Designing a minibinder against a HicA family toxin

The target was a type II toxin-antitoxin system HicA family toxin from Xanthomonadales: MVRERPVTDREFKAVLKALGFVGRPQKGTSHELWVCGEGKDYRRVTVDAHHAPYHRQLLKLMLHDAGLSKDQFFRLLDRL

The starting design was an 84-residue minibinder: HLKELIKEAALKLIAYQLKNGLGHLGSQQMENGETAYFSLDPDPEKNTVTVRRAVAFDRVFEAEMDGLTISLVEIPDEDDEENQ

Computed backbone of the complex, before any changes:
């Protein structure tokens, strides 16, 4: 059963960090770019704390950027 | 239908961000009153922003922009229905 709830910025970043993403602030903006992998496994996700907590549809958008299913995300989050 | 609503909302959000500040995420009310959510790529040096992905009515779209033309391709939902 998938827990569908708003996700805080801290929670989302904790999962990204556990997957090996490294976050870097971008100059001139309030957002962070989180990257992982090399070559064809390269992924990047933008997070912006101003939009947190990330509700269902926004979370879905961000998970697609990260290459995660909702199920994978919440399973990882529950282990942290 | 939905793609047209999303494209119109995307252009409104872009115009808003060009005026009020660029961002990587945004939302915009569509003409039907519902909200679309966008993942964006701002370029502060050029003062531009493009749309990467959109979500509306729980449907996910990958976006590409060619100048002012927005193309949307719907991405299938997650495959978790087989896991449930």
């Amino acid at each position: 059963m998938v827990r569908e709830r708003p996700v805080t910025d801290r929670e989302f970043k904790a999962v990204l960090k556990a997957l090996g993403f490294v976050g870097r602030p971008q100059k001139g903006t309030s957002h962070e770019l989180w990257v992982c992998g090399e070559g064809k496994d390269y992924r990047r996700v933008t997070v912006d704390a101003h939009h947190a907590p990330y509700h269902r549809q926004l979370l879905k958008l961000m998970l697609h950027d990260a290459g995660l299913s909702k199920d994978q995300f919440f399973r990882l989050l529950d282990r942290l | 239908h939905l793609k047209e609503l999303i494209k119109e909302a995307a252009l409104k959000l872009i115009a808003y961000q060009l005026k009020n500040g660029l961002g990587h995420l945004g939302s915009q009310q569509m003409e039907n009153g519902e909200t679309a959510y966008f993942s964006l790529d701002p370029d502060p040096e050029k003062n531009t922003v493009t749309v990467r992905r959109a979500v509306a009515f729980d449907r996910v779209f990958e976006a590409e922009m060619d100048g002012l033309t927005i193309s949307l391709v719907e991405i299938p939902d997650e495959d978790d229905e087989e896991n449930q």

The site on the target combined a helical face (Gln57, Leu58, Lys60, Leu61, His64 and Asp65), a strand bearing Arg44 and Thr46, and a loop around His31. The binder met it mainly with its own strands and loops. Nothing was measured in the lab: all structures and outcomes were computed. Each trial was compared with the template, meaning the best design up to that point. Substitutions were always made in the binder.

1. With serine in place of Pro42 and leucine in place of Arg52, predicted binding was essentially unchanged. Position 42 had no stable contact either way. Arg52, on the third strand, had formed a salt bridge with the target's Asp65 while lying near its like-charged Arg44, which leucine only grazed. Losing an attraction and a repulsion together may have evened out. The template stayed.

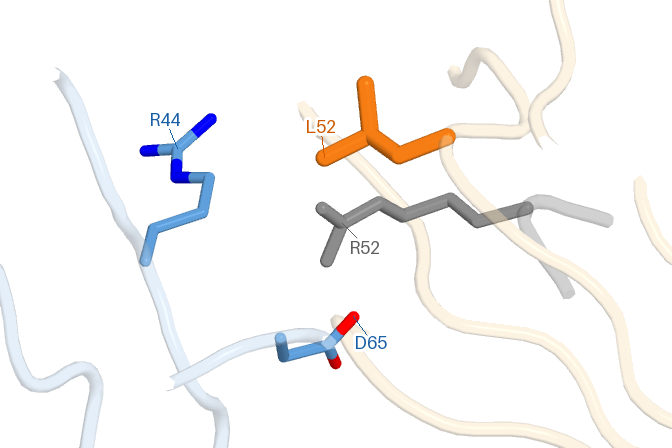
Leucine in place of Arg52 near the target's Arg44 and Asp65, with the old side chain gray, the new one orange and target residues blue. Throughout, dashed lines are the polar contacts of just the one model drawn; only those that persist from model to model count as bonds in the text.

2. Histidine in place of Ile75 and lysine in place of Glu78 left the modelled interaction about as strong as before. Both loop positions changed little at the interface: histidine rested against the target's His64 as isoleucine had, and lysine gave up only a glancing contact with its Ser69. Neither was kept.

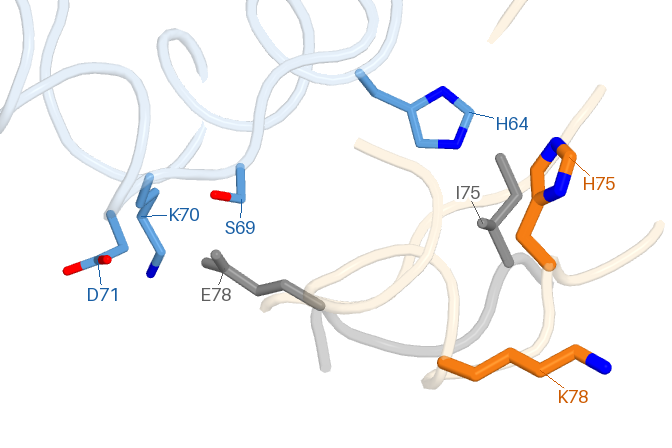
Histidine in place of Ile75 and lysine in place of Glu78, with the target's His64, Ser69 and Lys70.

3. Leucine in place of His24 made no real difference to predicted binding and was not adopted. This first-strand position still lay against the target's His31 and Thr46, and a backbone hydrogen bond to His31 replaced the earlier one. The imidazole ring seemed dispensable in this setting.

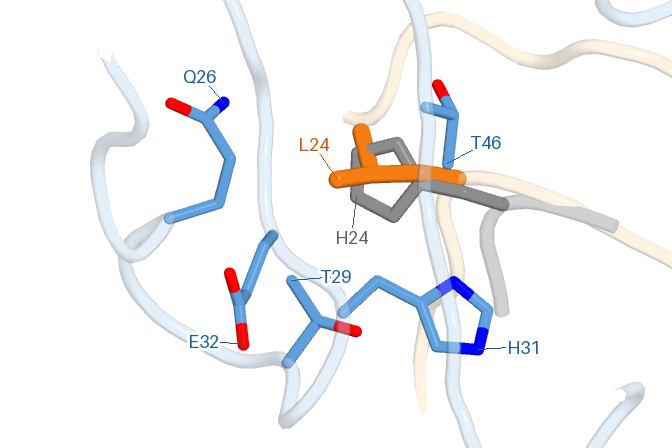
Leucine in place of His24, with the target's Thr29, His31 and Thr46.

4. Histidine in place of Gly23, together with methionine in place of Ser27, improved the modelled interface. Neither old residue had held a steady contact. Now His23, in a loop, met the target's His31, and Met27, on the first strand, reached its His51. The longer side chains probably covered unused surface, though their shares could not be separated. This became the template.

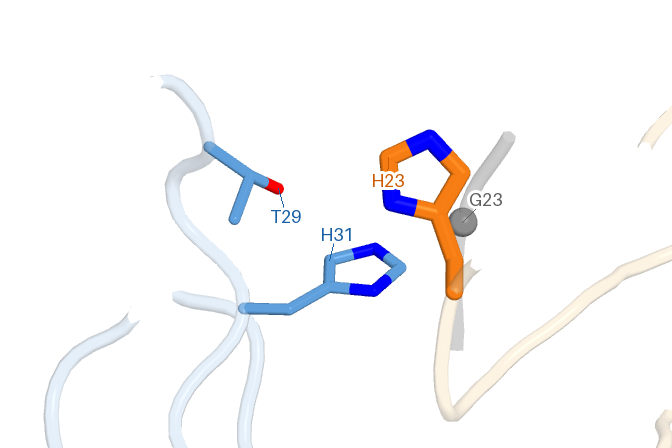
Histidine in place of Gly23, with the target's Thr29 and His31.

5. Tyrosine in place of Ala54 gave a poorer predicted binder and was dropped. Alanine, on the third strand, had just brushed the target's Leu61, whereas tyrosine pressed against Lys60, Leu61 and His64. The binder shifted, however, and its Met27 left the target's His51. The ring may have been too bulky to fit without displacing other contacts.

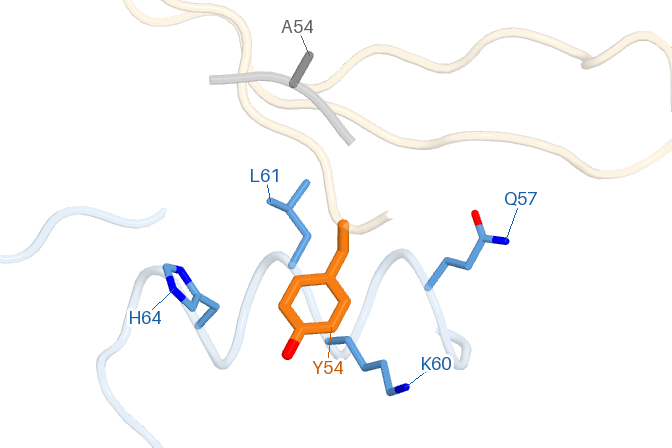
Tyrosine in place of Ala54 near the target's Lys60, Leu61 and His64, with the old binder laid onto the new pose.

6. The design with glutamine in place of His23 and threonine in place of Asp77 was predicted to bind more weakly. Glutamine added hydrogen bonds to the target's Thr29 and His31, while threonine traded a loop's salt bridge to the target's Lys60 for a hydrogen bond and packing. The lost charge pair may have mattered, as may a lost backbone bond from binder Phe57 to target Gln57. The template stood.

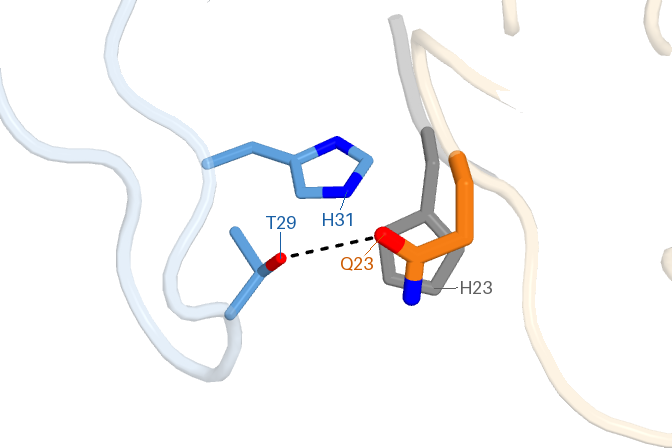
Glutamine in place of His23, with the target's Thr29 and His31.

7. Histidine in place of both Met27 and Asp77 made the modelled interaction much weaker. His27 did not hold methionine's contact with the target's His51, and His77 touched its Lys60 without a salt bridge. Either loss could have contributed, and both substitutions were discarded.

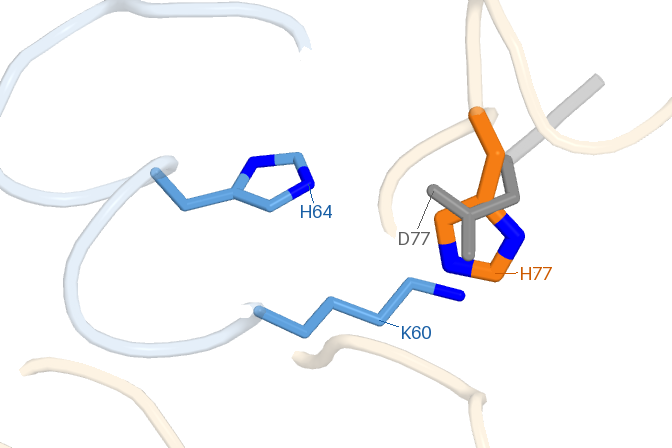
Histidine in place of Asp77, with the target's Lys60 and His64.

8. Predicted binding was reduced by tryptophan in place of Met27, so methionine stayed. Tryptophan still reached the target's His51, but binder Arg52 stopped packing against target Arg44. A flexible side chain perhaps suited this spot better than a rigid ring.

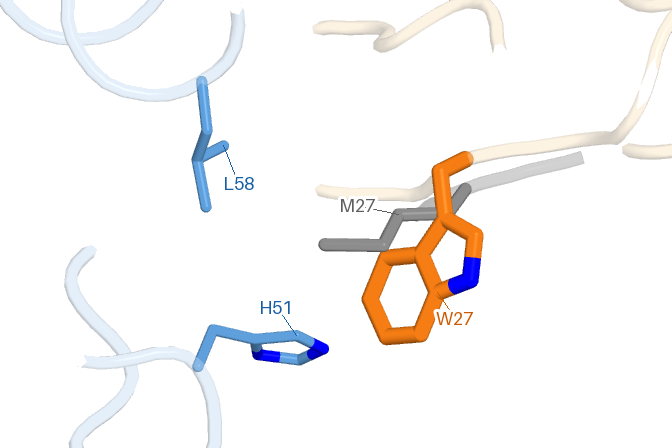
Tryptophan in place of Met27, with the target's His51 and Leu58.

9. With arginine in place of Ala56, the modelled interface deteriorated. The third-strand alanine had skimmed the target's Gln57, and arginine found no lasting partner. The binder moved, separating its Tyr37 from Gln57. A long cation may have been unwelcome near the target's Arg56 and Lys60. Alanine was retained.

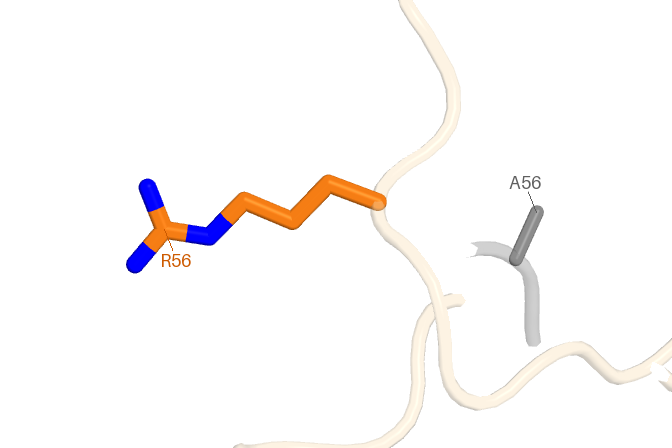
Arginine in place of Ala56, with the old binder laid onto the new pose and no target residue close enough to draw.

10. Alanine in place of Phe57 produced a better predicted binder. This loop residue hydrogen-bonded to the target's Gln57 through its backbone, which needed no ring. Elsewhere, binder Leu22 gained contacts with the target's Gln26 and Thr29, and binder His23 made a backbone bond to Gln26. Shedding bulk may have let the binder settle differently. The variant took over as template.

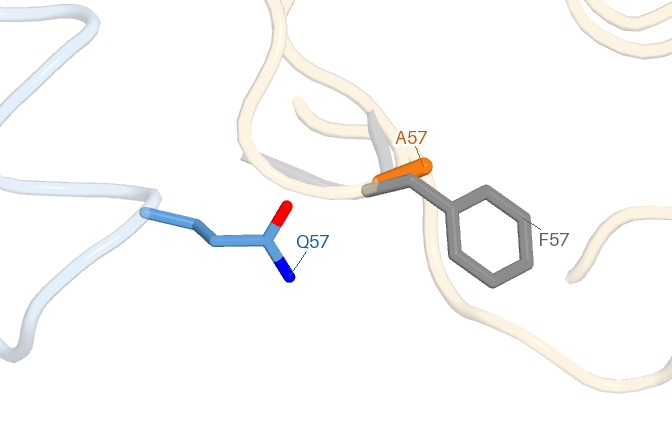
Alanine in place of Phe57, with the target's Gln57.

11. Asparagine in place of Val60 sharply reduced predicted binding and was rejected. Valine, on the fourth strand, had nestled against the target's Lys60 and His64. Asparagine swapped the His64 packing for a hydrogen bond, and the binder's new contacts with the target's Gln26 and Thr29 disappeared. A compact nonpolar group apparently served better here.

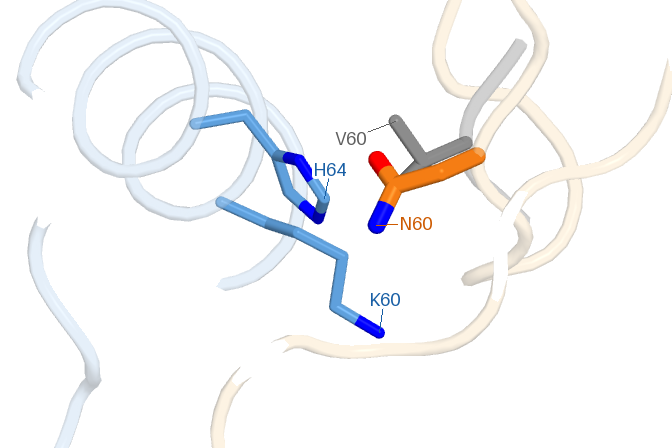
Asparagine in place of Val60, with the target's Lys60 and His64.

12. Leucine in place of His24, tried on the current template, was predicted to bind far more weakly. It kept the contact with the target's His31 and added Thr29, but the binder shifted, parting its Met27 from the target's His51 and its Ser39 from Asp65. Since the same substitution had been neutral in trial 3, its effect seemed to depend on the surrounding sequence. It was set aside.

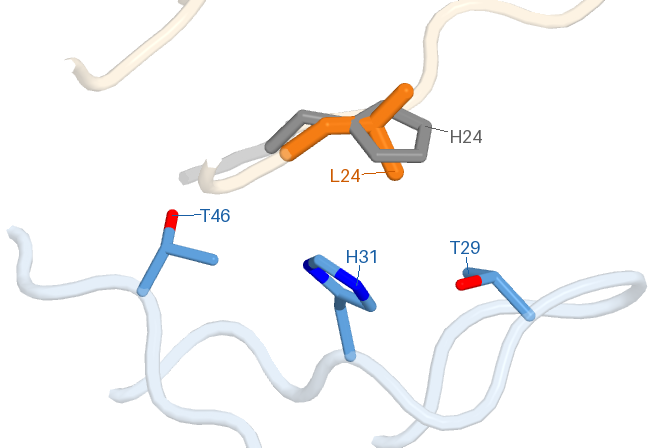
Leucine in place of His24, with the target's Thr29, His31 and Thr46.

13. The modelled interaction became much weaker with threonine in place of Lys46, and lysine stayed. Neither residue in this loop made a stable target contact, so local contacts did not explain the result. The binder nonetheless moved, and its Tyr37 and Ser39 lost their links to the target's Gln57 and Asp65, respectively.

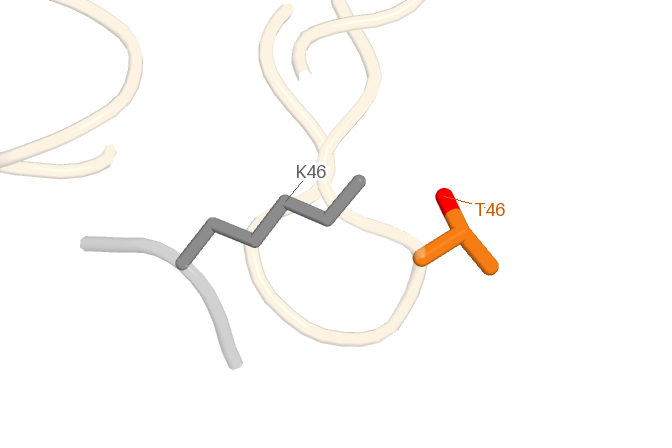
Threonine in place of Lys46, with the old binder laid onto the new pose and no target residue near enough to show.

14. Glutamate in place of Tyr37, lysine in place of Ala57 and tyrosine in place of Glu81 gave a far poorer predicted binder, which could not be placed reliably on the target. Tyr37, on the second strand, had covered the target's Gln57 and Leu58, and a carboxylate would suit that partly nonpolar patch badly. Lys57 also brought bulk and charge to a backbone-bonding loop, while Glu81 had been free of steady contacts. No single cause was isolated, and none was kept.

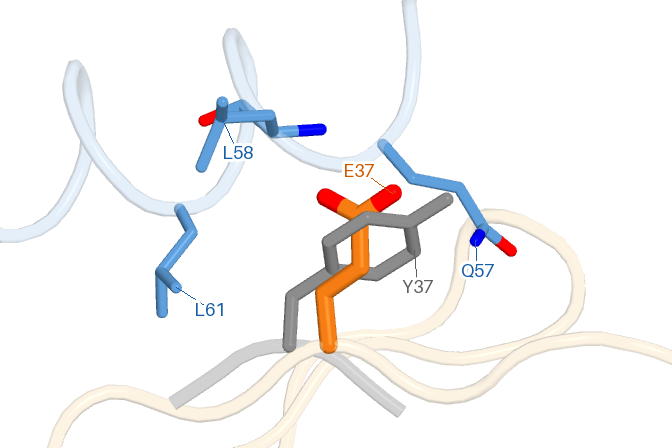
Glutamate in place of Tyr37, with the target's Gln57, Leu58 and Leu61.

15. Glutamine in place of His23, threonine in place of Leu25 and leucine in place of Val60 weakened the modelled interaction. Leu25, on the first strand, had touched the target's Thr46, Val47 and Leu58 and made a backbone bond to its His31. The smaller, more polar threonine kept only Thr46. In the shifted pose, Gln23 exchanged the target's Gln26 and Leu33 for His31, and binder Leu60 lost target Lys60. Thinner packing was a plausible cause, and the template remained.

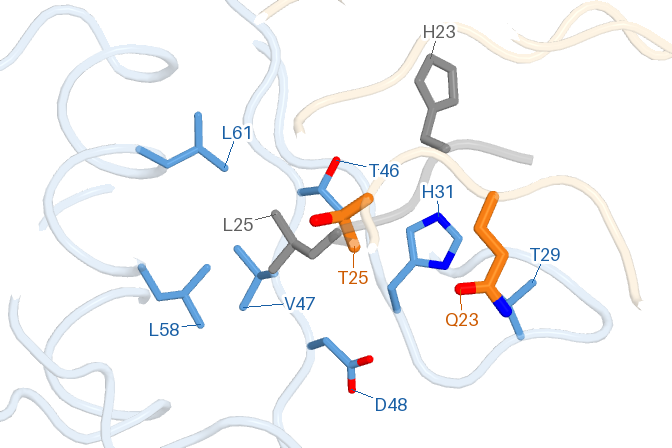
Threonine in place of Leu25 and glutamine in place of His23, with the target's His31, Thr46, Val47 and Leu58.

16. With tyrosine in place of Arg52 and tryptophan in place of both Asp58 and Asn83, predicted binding fell steeply and no dependable pose emerged. Arg52 had bonded to the backbone of the target's Arg44 as well as pairing with Asp65. Asp58, in a loop, had paired with the target's Arg56 and Lys60, while Asn83 had no stable partner. Large rings may have crowded the interface, but the blame could not be divided. All were dropped.

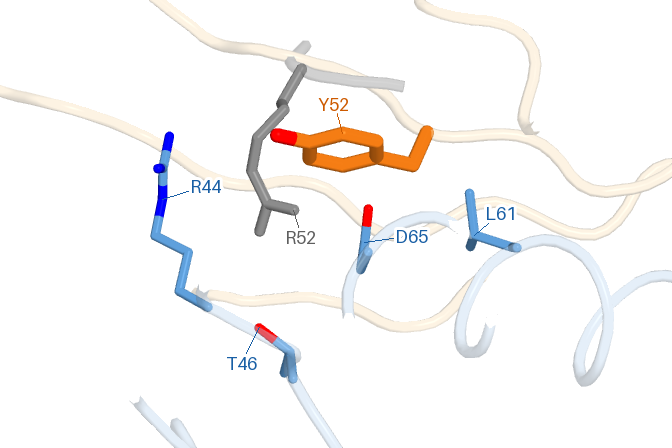
Tyrosine in place of Arg52 near the target's Arg44 and Asp65, with the variant laid onto the earlier design's pose.

17. A design with isoleucine in place of Lys3, leucine in place of His24 and glycine in place of Asp58 was predicted to bind more tightly. Position 3, in the first helix, made no steady contact, and Leu24 met the target's His31 as histidine had. Gly58 surrendered the salt bridges to the target's Arg56 and Lys60 but preserved the backbone bonds to Gln57 and Lys60. Glycine may have eased the loop's geometry, though no substitution could be credited alone. All three entered the template.

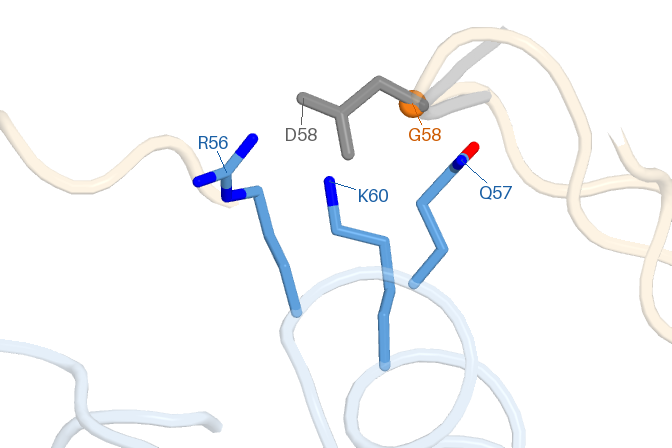
Glycine in place of Asp58, with the target's Arg56, Gln57 and Lys60.

18. Lysine in place of Tyr16, threonine in place of Lys46 and isoleucine in place of Val51 left predicted binding about level, so the template was unchanged. None of these positions engaged the target steadily, before or after. Threonine at 46, costly in trial 13, was tolerated in this company, for reasons the contacts did not reveal.

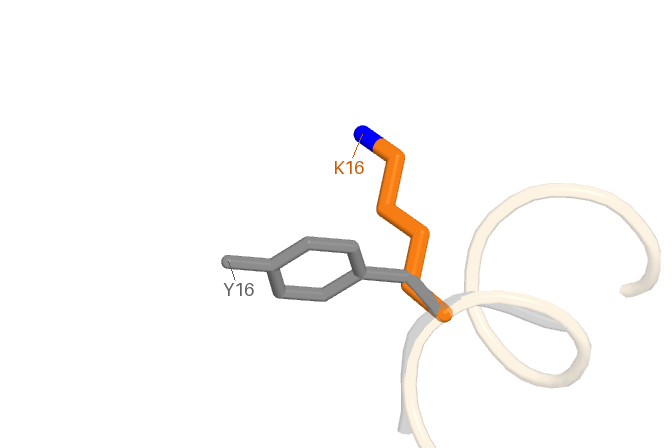
Lysine in place of Tyr16, with no target residue close enough to draw.

19. The modelled interface deteriorated badly with glutamate in place of Arg52, tyrosine in place of Asp80 and glutamine in place of Glu81, leaving no trustworthy pose. Only Arg52 had held steady target contacts. Leucine had been tolerated there in the starting design, but glutamate would put a negative charge near the target's Asp65. Repulsion was thus a likely, though unisolated, cause. The variant was discarded.

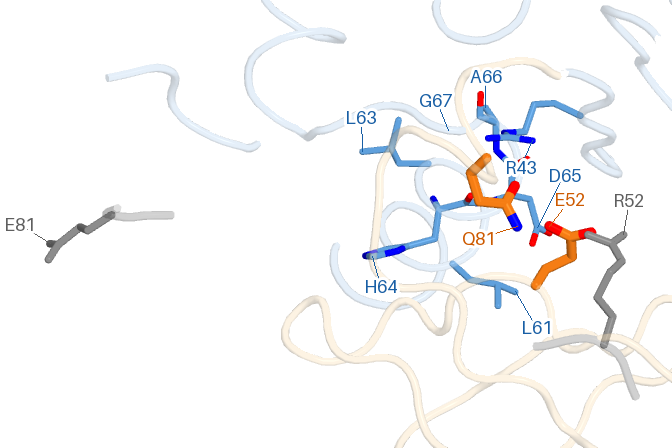
Glutamate in place of Arg52 and glutamine in place of Glu81 near the target's His64 and Asp65, with the variant laid onto the earlier design's pose.

The best design came from trial 17. It carried Ile3, His23, Leu24, Met27, Ala57 and Gly58, had a confidently modelled interface, and was a far better predicted binder than the start.

Its sequence was: HLIELIKEAALKLIAYQLKNGLHLLGMQQMENGETAYFSLDPDPEKNTVTVRRAVAAGRVFEAEMDGLTISLVEIPDEDDEENQ

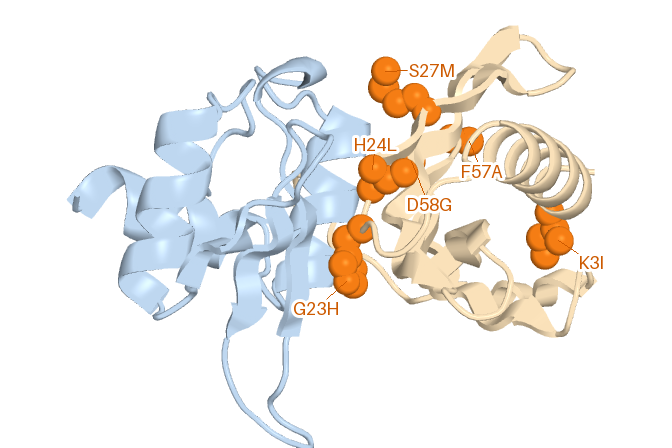
The whole final complex, with the target pale blue, the binder pale orange and side chains that differ from the start as orange spheres.

Against this target, the predictions favored nonpolar packing supported by backbone hydrogen bonds. Around the binder's first strand, that meant Leu22 and His23 against the target's Gln26 loop, Leu25 against its Thr46, Val47, Leu58 and Met62, and a flexible Met27 against its His51. Along the target's helix, the binder's aromatic Tyr37 and compact Val55 and Val60 supplied packing, while small residues at binder positions 57 and 58 bonded through their backbones. The favored design also kept complementary charges: its Arg52 and Arg53 faced the target's Asp65, its Asp41 faced Arg44, and its Asp77 faced Lys60, although not every such pair was tested or shown to be necessary.

The predictions disfavored large side chains at binder positions 54 and 56, tryptophan at 27 and asparagine at 60. Combinations that put an acid at 37 or 52, or removed Asp77 or Leu25, also fared poorly. Positions 24 and 46 gave different results in different backgrounds, so substitutions there are best rechecked on each new template.